The target is a gene transfer agent family protein from Rhizobiaceae.

Target sequence: MTDRQPVKQFFGDAEYEFHLPPELVIELERKVGAGIGSIYRRFLSSDFGLNDLLEVLRLGLIGASMEPKEASTLVKTYAGRLSVASLFMAAMPVLDALMTDAPVQPIANPAEEVPADDQE

Starting binder: METPEERSARLFRMFLRIFGYDPDDIDSIDEIDDPIAREFLKAYLELQKKYMKYLEEQEKKKQ

Folding the sequences together gives this model.
Amino acid sequence: MTDRQPVKQFFGDAEYEFHLPPELVIELERKVGAGIGSIYRRFLSSDFGLNDLLEVLRLGLIGASMEPKEASTLVKTYAGRLSVASLFMAAMPVLDALMTDAPVQPIANPAEEVPADDQE
Amino acid sequence: METPEERSARLFRMFLRIFGYDPDDIDSIDEIDDPIAREFLKAYLELQKKYMKYLEEQEKKKQ
């Protein structure tokens, strides 16, 4: 088993990688003001704040090796252009990859699994 | 390894579950009776259309 793989997904204008190693999870908790379990529960119940979404995205980019100022600029740029729904749809997969050991259910039908980025 | 299409389908199912729907019971967005959930899921589908178009454009540049 290797370390967790970054999440690759479209955000704004291009495909980017997102990754939340433990030190950045702790930073996320400080920035949001809640523990990671509480943050995840907010996302699962649609009870998140805008700052929750933006910090997940920003720190995810940093964790996947984007320079911090660049990550902040990218997220701020699209925070004003994308709907909250779109921001949530981008942020949730990053958090989901953090919170589950199953890297992916890769198809719509869960009866058959296909290997995911970080499940091997 | 997960393809972009496989990941898109998996995430759609995840979002359905988040909004309280069983993915095995839903065949189209029009079956989502919660107007807030429907708008979120519509936003997801539009994002995936943009992503697939982006990937197609990147593939053309390789060729």

All structures and binding changes described here are computed predictions, not measurements.

## Variant 1: M14F, R17S

Both replacements are in the binder's first helix, where Met14 rests against target Asp96 and Arg17 only grazes target Gln105. Predicted affinity is lower than for the starting design, and the binder can no longer be placed with confidence. A rigid ring may fit poorly here in place of flexible methionine, but the loss of the arginine could also contribute.

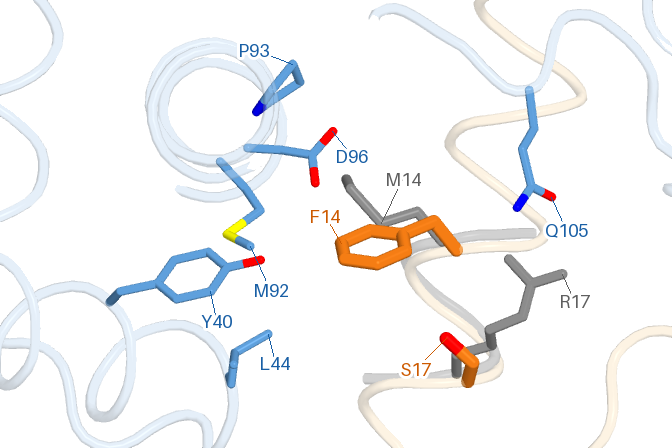
M14F and R17S laid onto the earlier pose near target Met92, Asp96 and Gln105, with old side chains gray, new ones orange and target residues blue. Dashes in these pictures mark polar contacts in a single prediction; the text goes by what most predictions agree on, which may be fewer bonds.

## Variant 2: E2F, R17N, F40V

Binder Glu2 has no steady contact, Arg17 brushes target Gln105, and Phe40, in the second helix, sits against target Phe48, Ala85, Phe88 and Met89. This variant has lower predicted affinity and no reliable pose. My main suspect is F40V, since valine covers much less of that hydrophobic patch than a phenyl ring does.

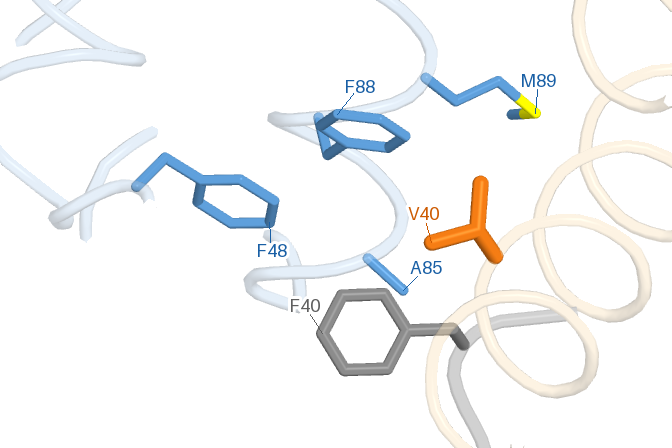
F40V beside target Phe48, Ala85, Phe88 and Met89.

## Variant 3: E2D, F15R, Y54K

Besides the change at the free N-terminal end, this replaces binder Phe15, which lies on target Phe88, Met89, Met92 and Pro93, and Tyr54, which covers target Phe10, Ala14 and Glu15. Predicted affinity drops, and the binding mode is uncertain. Arginine at 15 would put a charge on a nonpolar surface, a likely penalty, while lysine at 54 gives up a flat packing face.

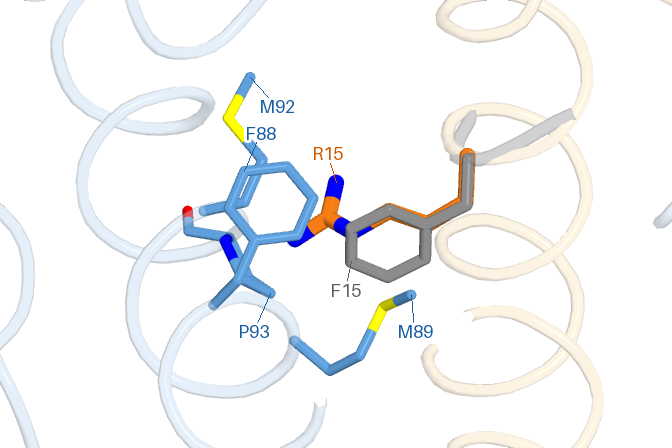
F15R overlaid on the earlier pose, with target Phe88, Met89, Met92 and Pro93.

## Variant 4: M1S, M14F

Binder Met1 makes no lasting contact, while Met14 leans on target Asp96. The result is lower predicted affinity, again without a trustworthy pose. With the other replacement away from the interface, the likely reading is that Phe14 does not suit the starting design as it stands.

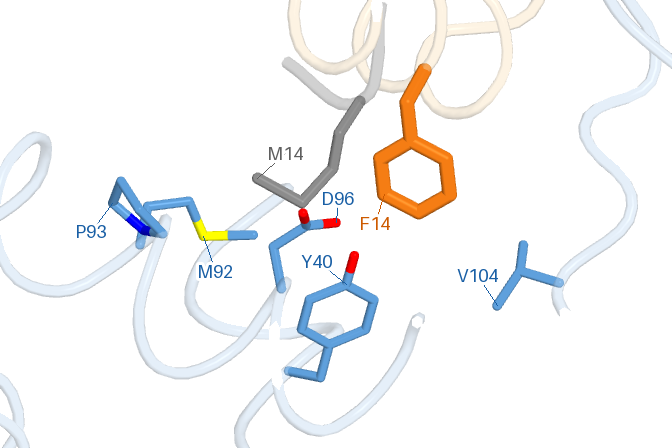
M14F near target Met92, Pro93, Asp96 and Val104.

## Variant 5: E2Y, F15E, F19G

Binder Glu2 is off the interface, Phe15 occupies the target patch around Met89 and Met92, and Phe19 lightly touches target Ser46, Phe88 and Met89. Predicted affinity falls, and no convincing complex emerges. Position 15 has now been given both signs of charge, suggesting that it needs a nonpolar group, although glycine at 19 could also loosen the first helix.

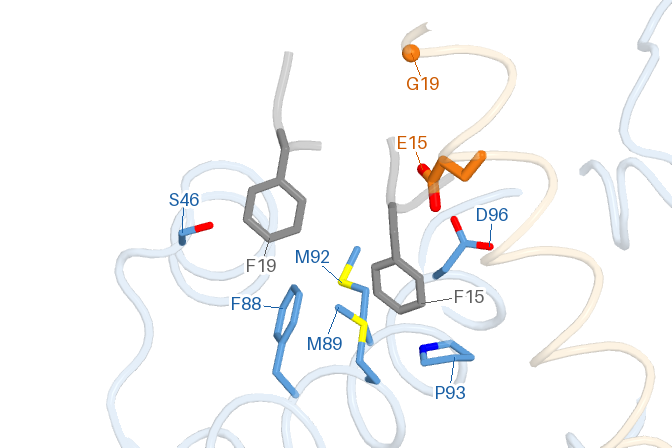
F15E and F19G set onto the earlier pose by target Ser46, Phe88, Met89 and Met92.

## Variant 6: M1Q, I18V, Y51R

Binder Met1 is free, Ile18 contacts target Leu44 and Met92, and Tyr51 lies against target Phe10 and Glu15, hydrogen bonding to the latter. Predicted affinity is about the same, so the starting design remains the current lead.

In a shifted pose, Gln1 skims target Val104, and the shorter Val18 keeps Leu44 but loses Met92. Arg51 retains the target Phe10 contact and forms a salt bridge with Glu15. Gains and losses may cancel, or each may simply be small.

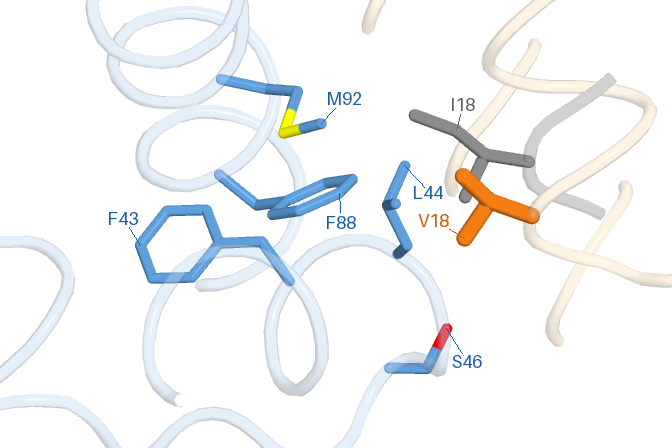
I18V with target Leu44, Phe88 and Met92.

## Variant 7: R7Q, K50Q, Y54W

Binder Arg7 hydrogen bonds to target Gln9 and the Lys8 backbone. In the second helix, Lys50 just reaches target Phe10, and Tyr54 covers Phe10, Ala14 and Glu15. Predicted affinity is higher, making this the current lead.

The pose moves, and Gln7 keeps only the backbone bond. Gln50 now nestles against target Phe10, Trp54 spans the same residues as the tyrosine did, and binder Tyr51 picks up target Gln9. Fuller coverage of this strand region, helped by the larger indole, is a plausible cause, though no replacement is tested alone.

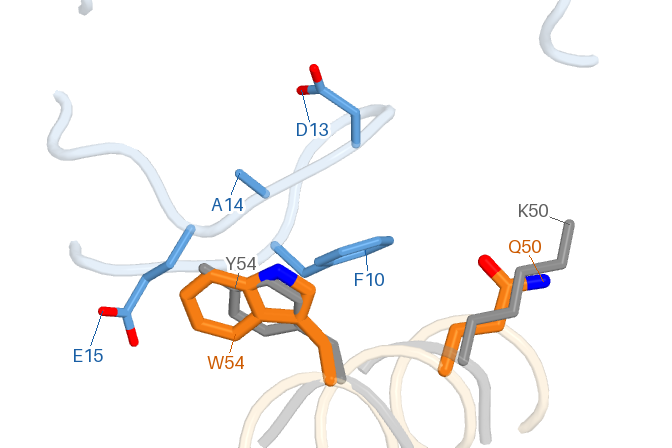
Y54W and K50Q beside target Phe10, Ala14 and Glu15.

## Variant 8: M14Q, L41W, L55D

In the current lead, binder Met14 contacts target Met92 and Asp96, while Leu41 and Leu55 only brush target Met89 and Glu15, respectively. Predicted affinity goes down, with no dependable placement. Each replacement has a possible cost: Gln14 is more polar beside target Met92, Trp41 adds bulk, and Asp55 brings a negative charge near target Glu15.

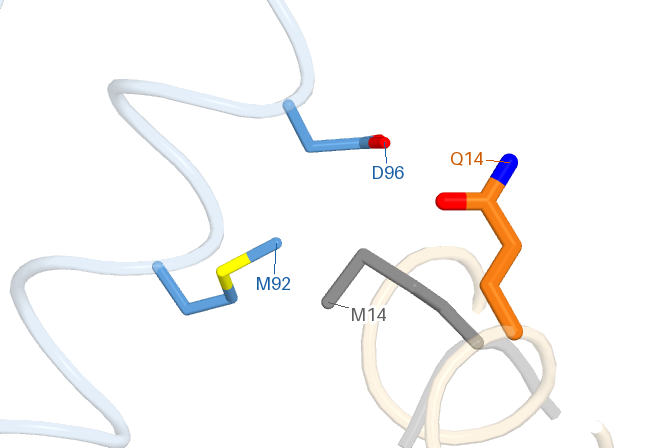
M14Q superimposed on the earlier pose, next to target Met92 and Asp96.

## Variant 9: Q7K, Y51R

Binder Gln7 bonds to the target Lys8 backbone, and Tyr51 touches target Gln9, Phe10 and Glu15, with a hydrogen bond to Glu15. Here predicted affinity is lower.

Lys7 merely grazes target Val7 and Lys8, while Arg51 keeps Phe10 and pairs with Glu15 but loses Gln9. As the pose shifts, binder Leu47 gains target Phe10 and Met89, and Phe19 loses Met89. The missing backbone bond may matter, and a new salt bridge is evidently no guarantee of a predicted gain.

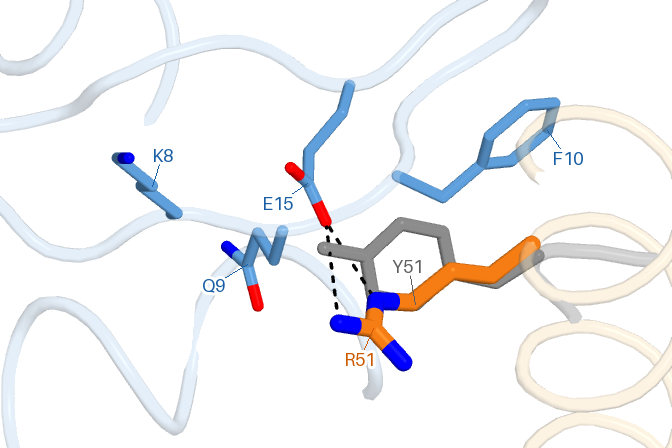
Y51R among target Lys8, Gln9, Phe10 and Glu15.

## Variant 10: F19M, L47F, Y51F

Binder Phe19 rests on target Met89, Leu47 meets target Ser86, and Tyr51 hydrogen bonds to target Glu15. Predicted affinity is far lower, and the pose becomes unreliable. These swaps look conservative, but Phe51 has no polar group to offer the glutamate, Phe47 may crowd the target helix, and Met19 gives up a ring.

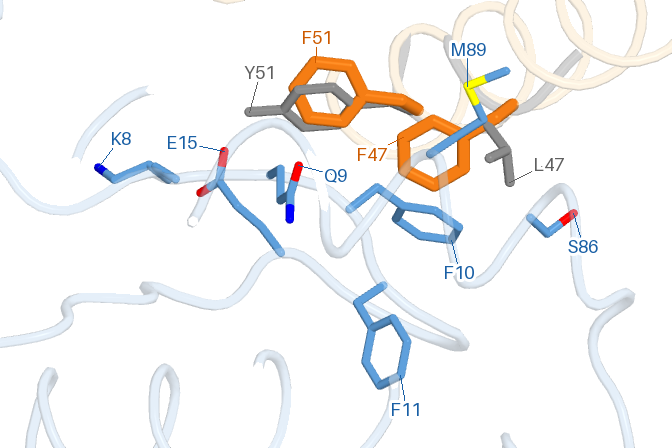
Y51F and L47F mapped onto the earlier pose near target Phe10, Glu15, Ser86 and Met89.

## Variant 11: L11V, W54Y

Binder Leu11 contacts target Pro93, and Trp54 lies across target Phe10, Ala14 and Glu15. Predicted affinity declines.

Val11 still reaches target Pro93, but Tyr54 misses Ala14 in the shifted pose. Binder Tyr51 gains a bond to the target Lys8 backbone, while Gln50 loses target Phe10 and Phe19 loses Met89. This supports tryptophan at 54, though the smaller residue at 11 may share responsibility.

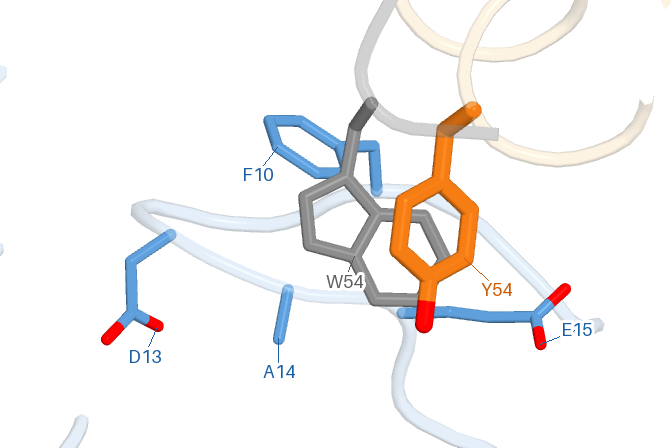
W54Y next to target Phe10, Ala14 and Glu15.

## Variant 12: M14F, F19M, A43L

Binder Met14 touches target Met92 and Asp96, Phe19 touches Met89, and little Ala43 sits against target Ala85. Predicted affinity drops sharply, leaving no credible pose. An alanine facing an alanine suggests a close approach between helices, which leucine could obstruct. Both other replacements have also appeared in variants with lower predicted affinity, so the cause stays open.

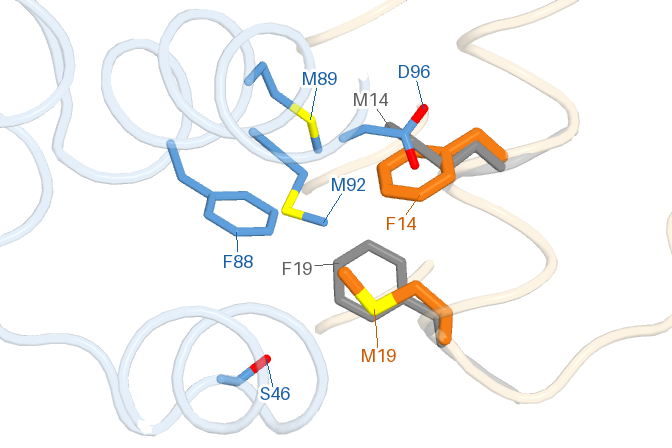
M14F and F19M placed on the earlier pose by target Phe88, Met89, Met92 and Asp96.

## Variant 13: L45V, L47M, Y51R

All three are in the binder's second helix. Leu45 has no steady target contact, Leu47 meets target Ser86, and Tyr51 contacts target Gln9, Phe10 and Glu15. Predicted affinity rises, and this becomes the current lead.

The pose adjusts, with Val45 still off the interface and Met47 extending across target Ser86, Met89 and Ala90. Arg51 keeps target Phe10, forms the Glu15 salt bridge and also bonds to the Lys8 backbone. Since Y51R brought no gain in variants 6 and 9, I infer that its company matters, perhaps because flexible Met47 helps seat the helix.

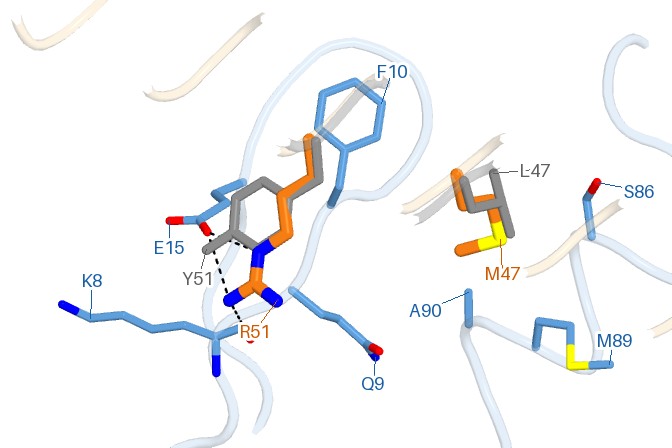
Y51R and L47M with target Lys8, Phe10, Glu15, Ser86, Met89 and Ala90.

## Variant 14: M14F, Y44G

Binder Met14 lies against target Met92 and Asp96, and Tyr44, in the second helix, against target Met89. Predicted affinity is far higher, and the variant takes over as the current lead.

Phe14 keeps both partners and adds target Val104, while Gly44 hardly reaches Met89. Binder Arg10 now contacts target Val104 and bonds to its backbone, and Gln7 meets target Pro106. In exchange, binder Leu11 leaves target Pro93, and Ile18 leaves Leu44 and Met92.

The first helix thus engages the target's Val104 to Pro106 loop. Every earlier M14F variant kept Tyr44, so removing that bulky side chain may let the ring settle. However, the Met47 and Arg51 background is also new to Phe14, and neither replacement is isolated.

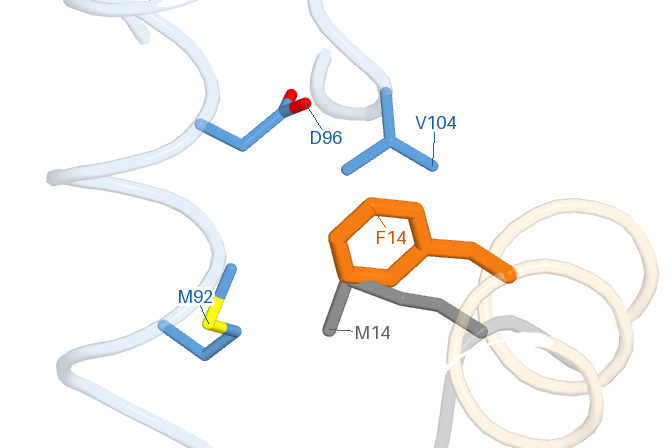
M14F beside target Met92, Asp96 and Val104.

## Variant 15: R10I, F19R, W54F

Binder Arg10 holds target Val104 through packing and a backbone bond, Phe19 lies on target Phe88 and Met89, and Trp54 covers target Phe10, Ala14 and Glu15. Predicted affinity is much lower, and the model cannot settle on a pose. Several regions probably suffer at once: isoleucine lacks arginine's reach and polar tip, Arg19 brings charge to a hydrophobic patch, and Phe54 offers less surface.

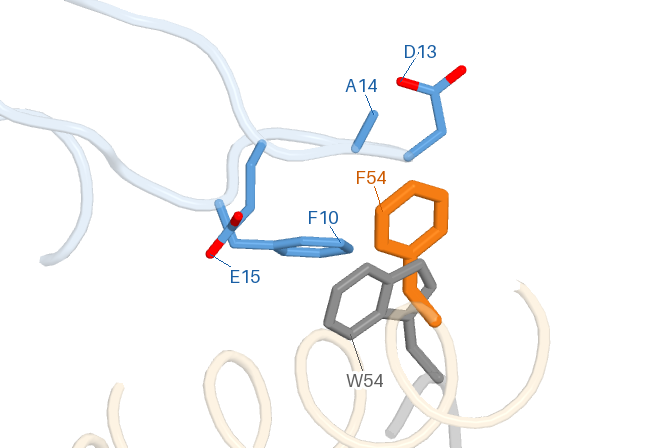
W54F near target Phe10, Ala14 and Glu15.

## Variant 16: F15L, F40V, Q50L

Binder Phe15 and Phe40 share target Phe88 and Met89, with Phe15 also reaching Met92 and Pro93, and Phe40 reaching Phe48 and Ala85. Binder Gln50 touches target Phe10. Predicted affinity falls a long way.

Leu15 keeps only target Met89 and Met92, Val40 keeps only Ala85 and Phe88, and Leu50 still touches Phe10. Binder Leu11 trades target Gln105 for Met89, and Ile18 regains Leu44. The thinner packing at 15 and 40 suggests that being hydrophobic is not enough, and that size and shape count too.

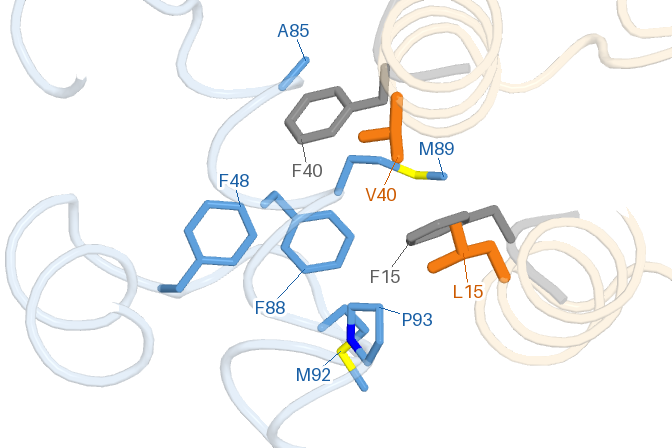
F40V and F15L against target Phe48, Ala85, Phe88, Met89, Met92 and Pro93.

## Variant 17: F40A, L41A

Binder Phe40 fills the patch of target Phe48, Ala85, Phe88 and Met89, whereas Leu41 only skims Met89. The variant shows far lower predicted affinity and no well-defined pose. Losing the ring is the likelier cause, consistent with both F40V variants, although Leu41 may also support the binder's own fold.

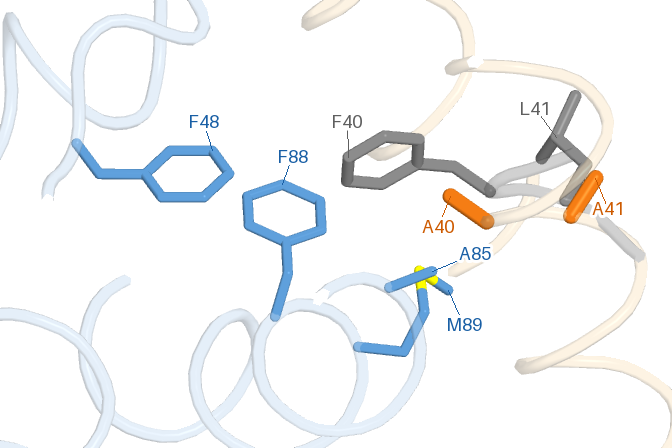
F40A and L41A with target Phe48, Ala85, Phe88 and Met89.

## Variant 18: F14M, A43S, M47L

Binder Phe14 contacts target Met92, Asp96 and Val104, Ala43 contacts Ala85 and Ser86, and Met47 spans Ser86, Met89 and Ala90. Predicted affinity is far lower.

Met14 keeps only target Asp96, Ser43 keeps only Ala85, and Leu47 exchanges Ser86 for Phe10. Binder Gln7 and Arg10 release the target loop, while Leu11 and Ile18 recover their earlier partners. This largely undoes the contact changes of variant 14 even with Gly44 present, suggesting that Phe14 helps hold that arrangement, though the other replacements may contribute.

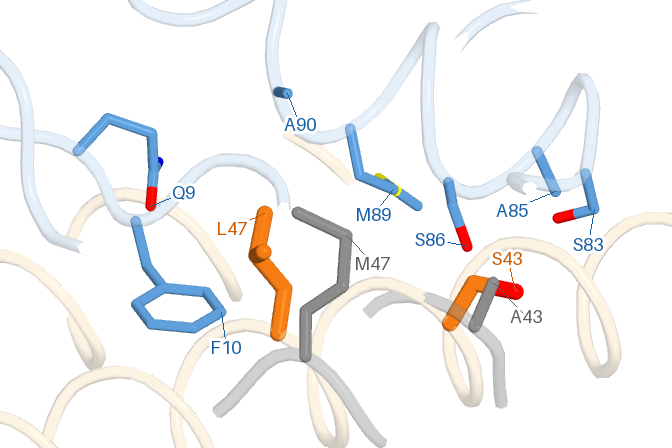
M47L and A43S near target Phe10, Ala85, Ser86, Met89 and Ala90.

## The overall best design

Variant 14 is the best, with a confidently modelled interface and far higher predicted affinity than the start. It carries R7Q, K50Q and Y54W from variant 7, L45V, L47M and Y51R from variant 13, and its own M14F and Y44G.

Final binder: METPEEQSARLFRFFLRIFGYDPDDIDSIDEIDDPIAREFLKAGVEMQKQRMKWLEEQEKKKQ

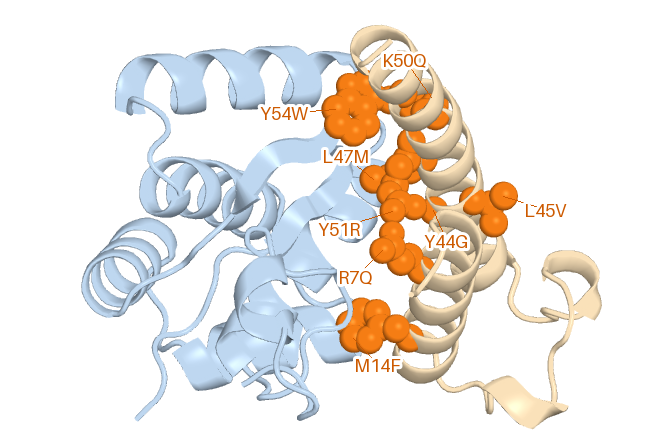
The final complex, with the target pale blue, the binder pale orange and side chains that differ from the start as orange spheres.

## What this target wants

The predictions favor aromatic coverage of the hydrophobic surface around target Phe88 and Met89, supplied by binder Phe15, Phe19 and Phe40. Every variant replacing one of these has lower predicted affinity, though always alongside other replacements. Nearby, they favor small Ala43 against target Ala85 and Ser86, and flexible Met47 across Ser86, Met89 and Ala90.

Around target Phe10, the preferred set is Gln50, a broad Trp54 ring, and a residue at 51 that can bond to target Glu15, finally arginine. At the target's Val104 to Pro106 loop, binder Gln7, Arg10, Leu11 and Phe14 make the contacts, with Phe14 favored only in the background containing Gly44, Met47 and Arg51.

The predictions argue against charges at binder positions 15 and 19, smaller side chains at 15, 40 and 54, and probably extra bulk at 43. They also caution against discarding a replacement after one setting, since both M14F and Y51R appear in variants with lower predicted affinity before joining the best design.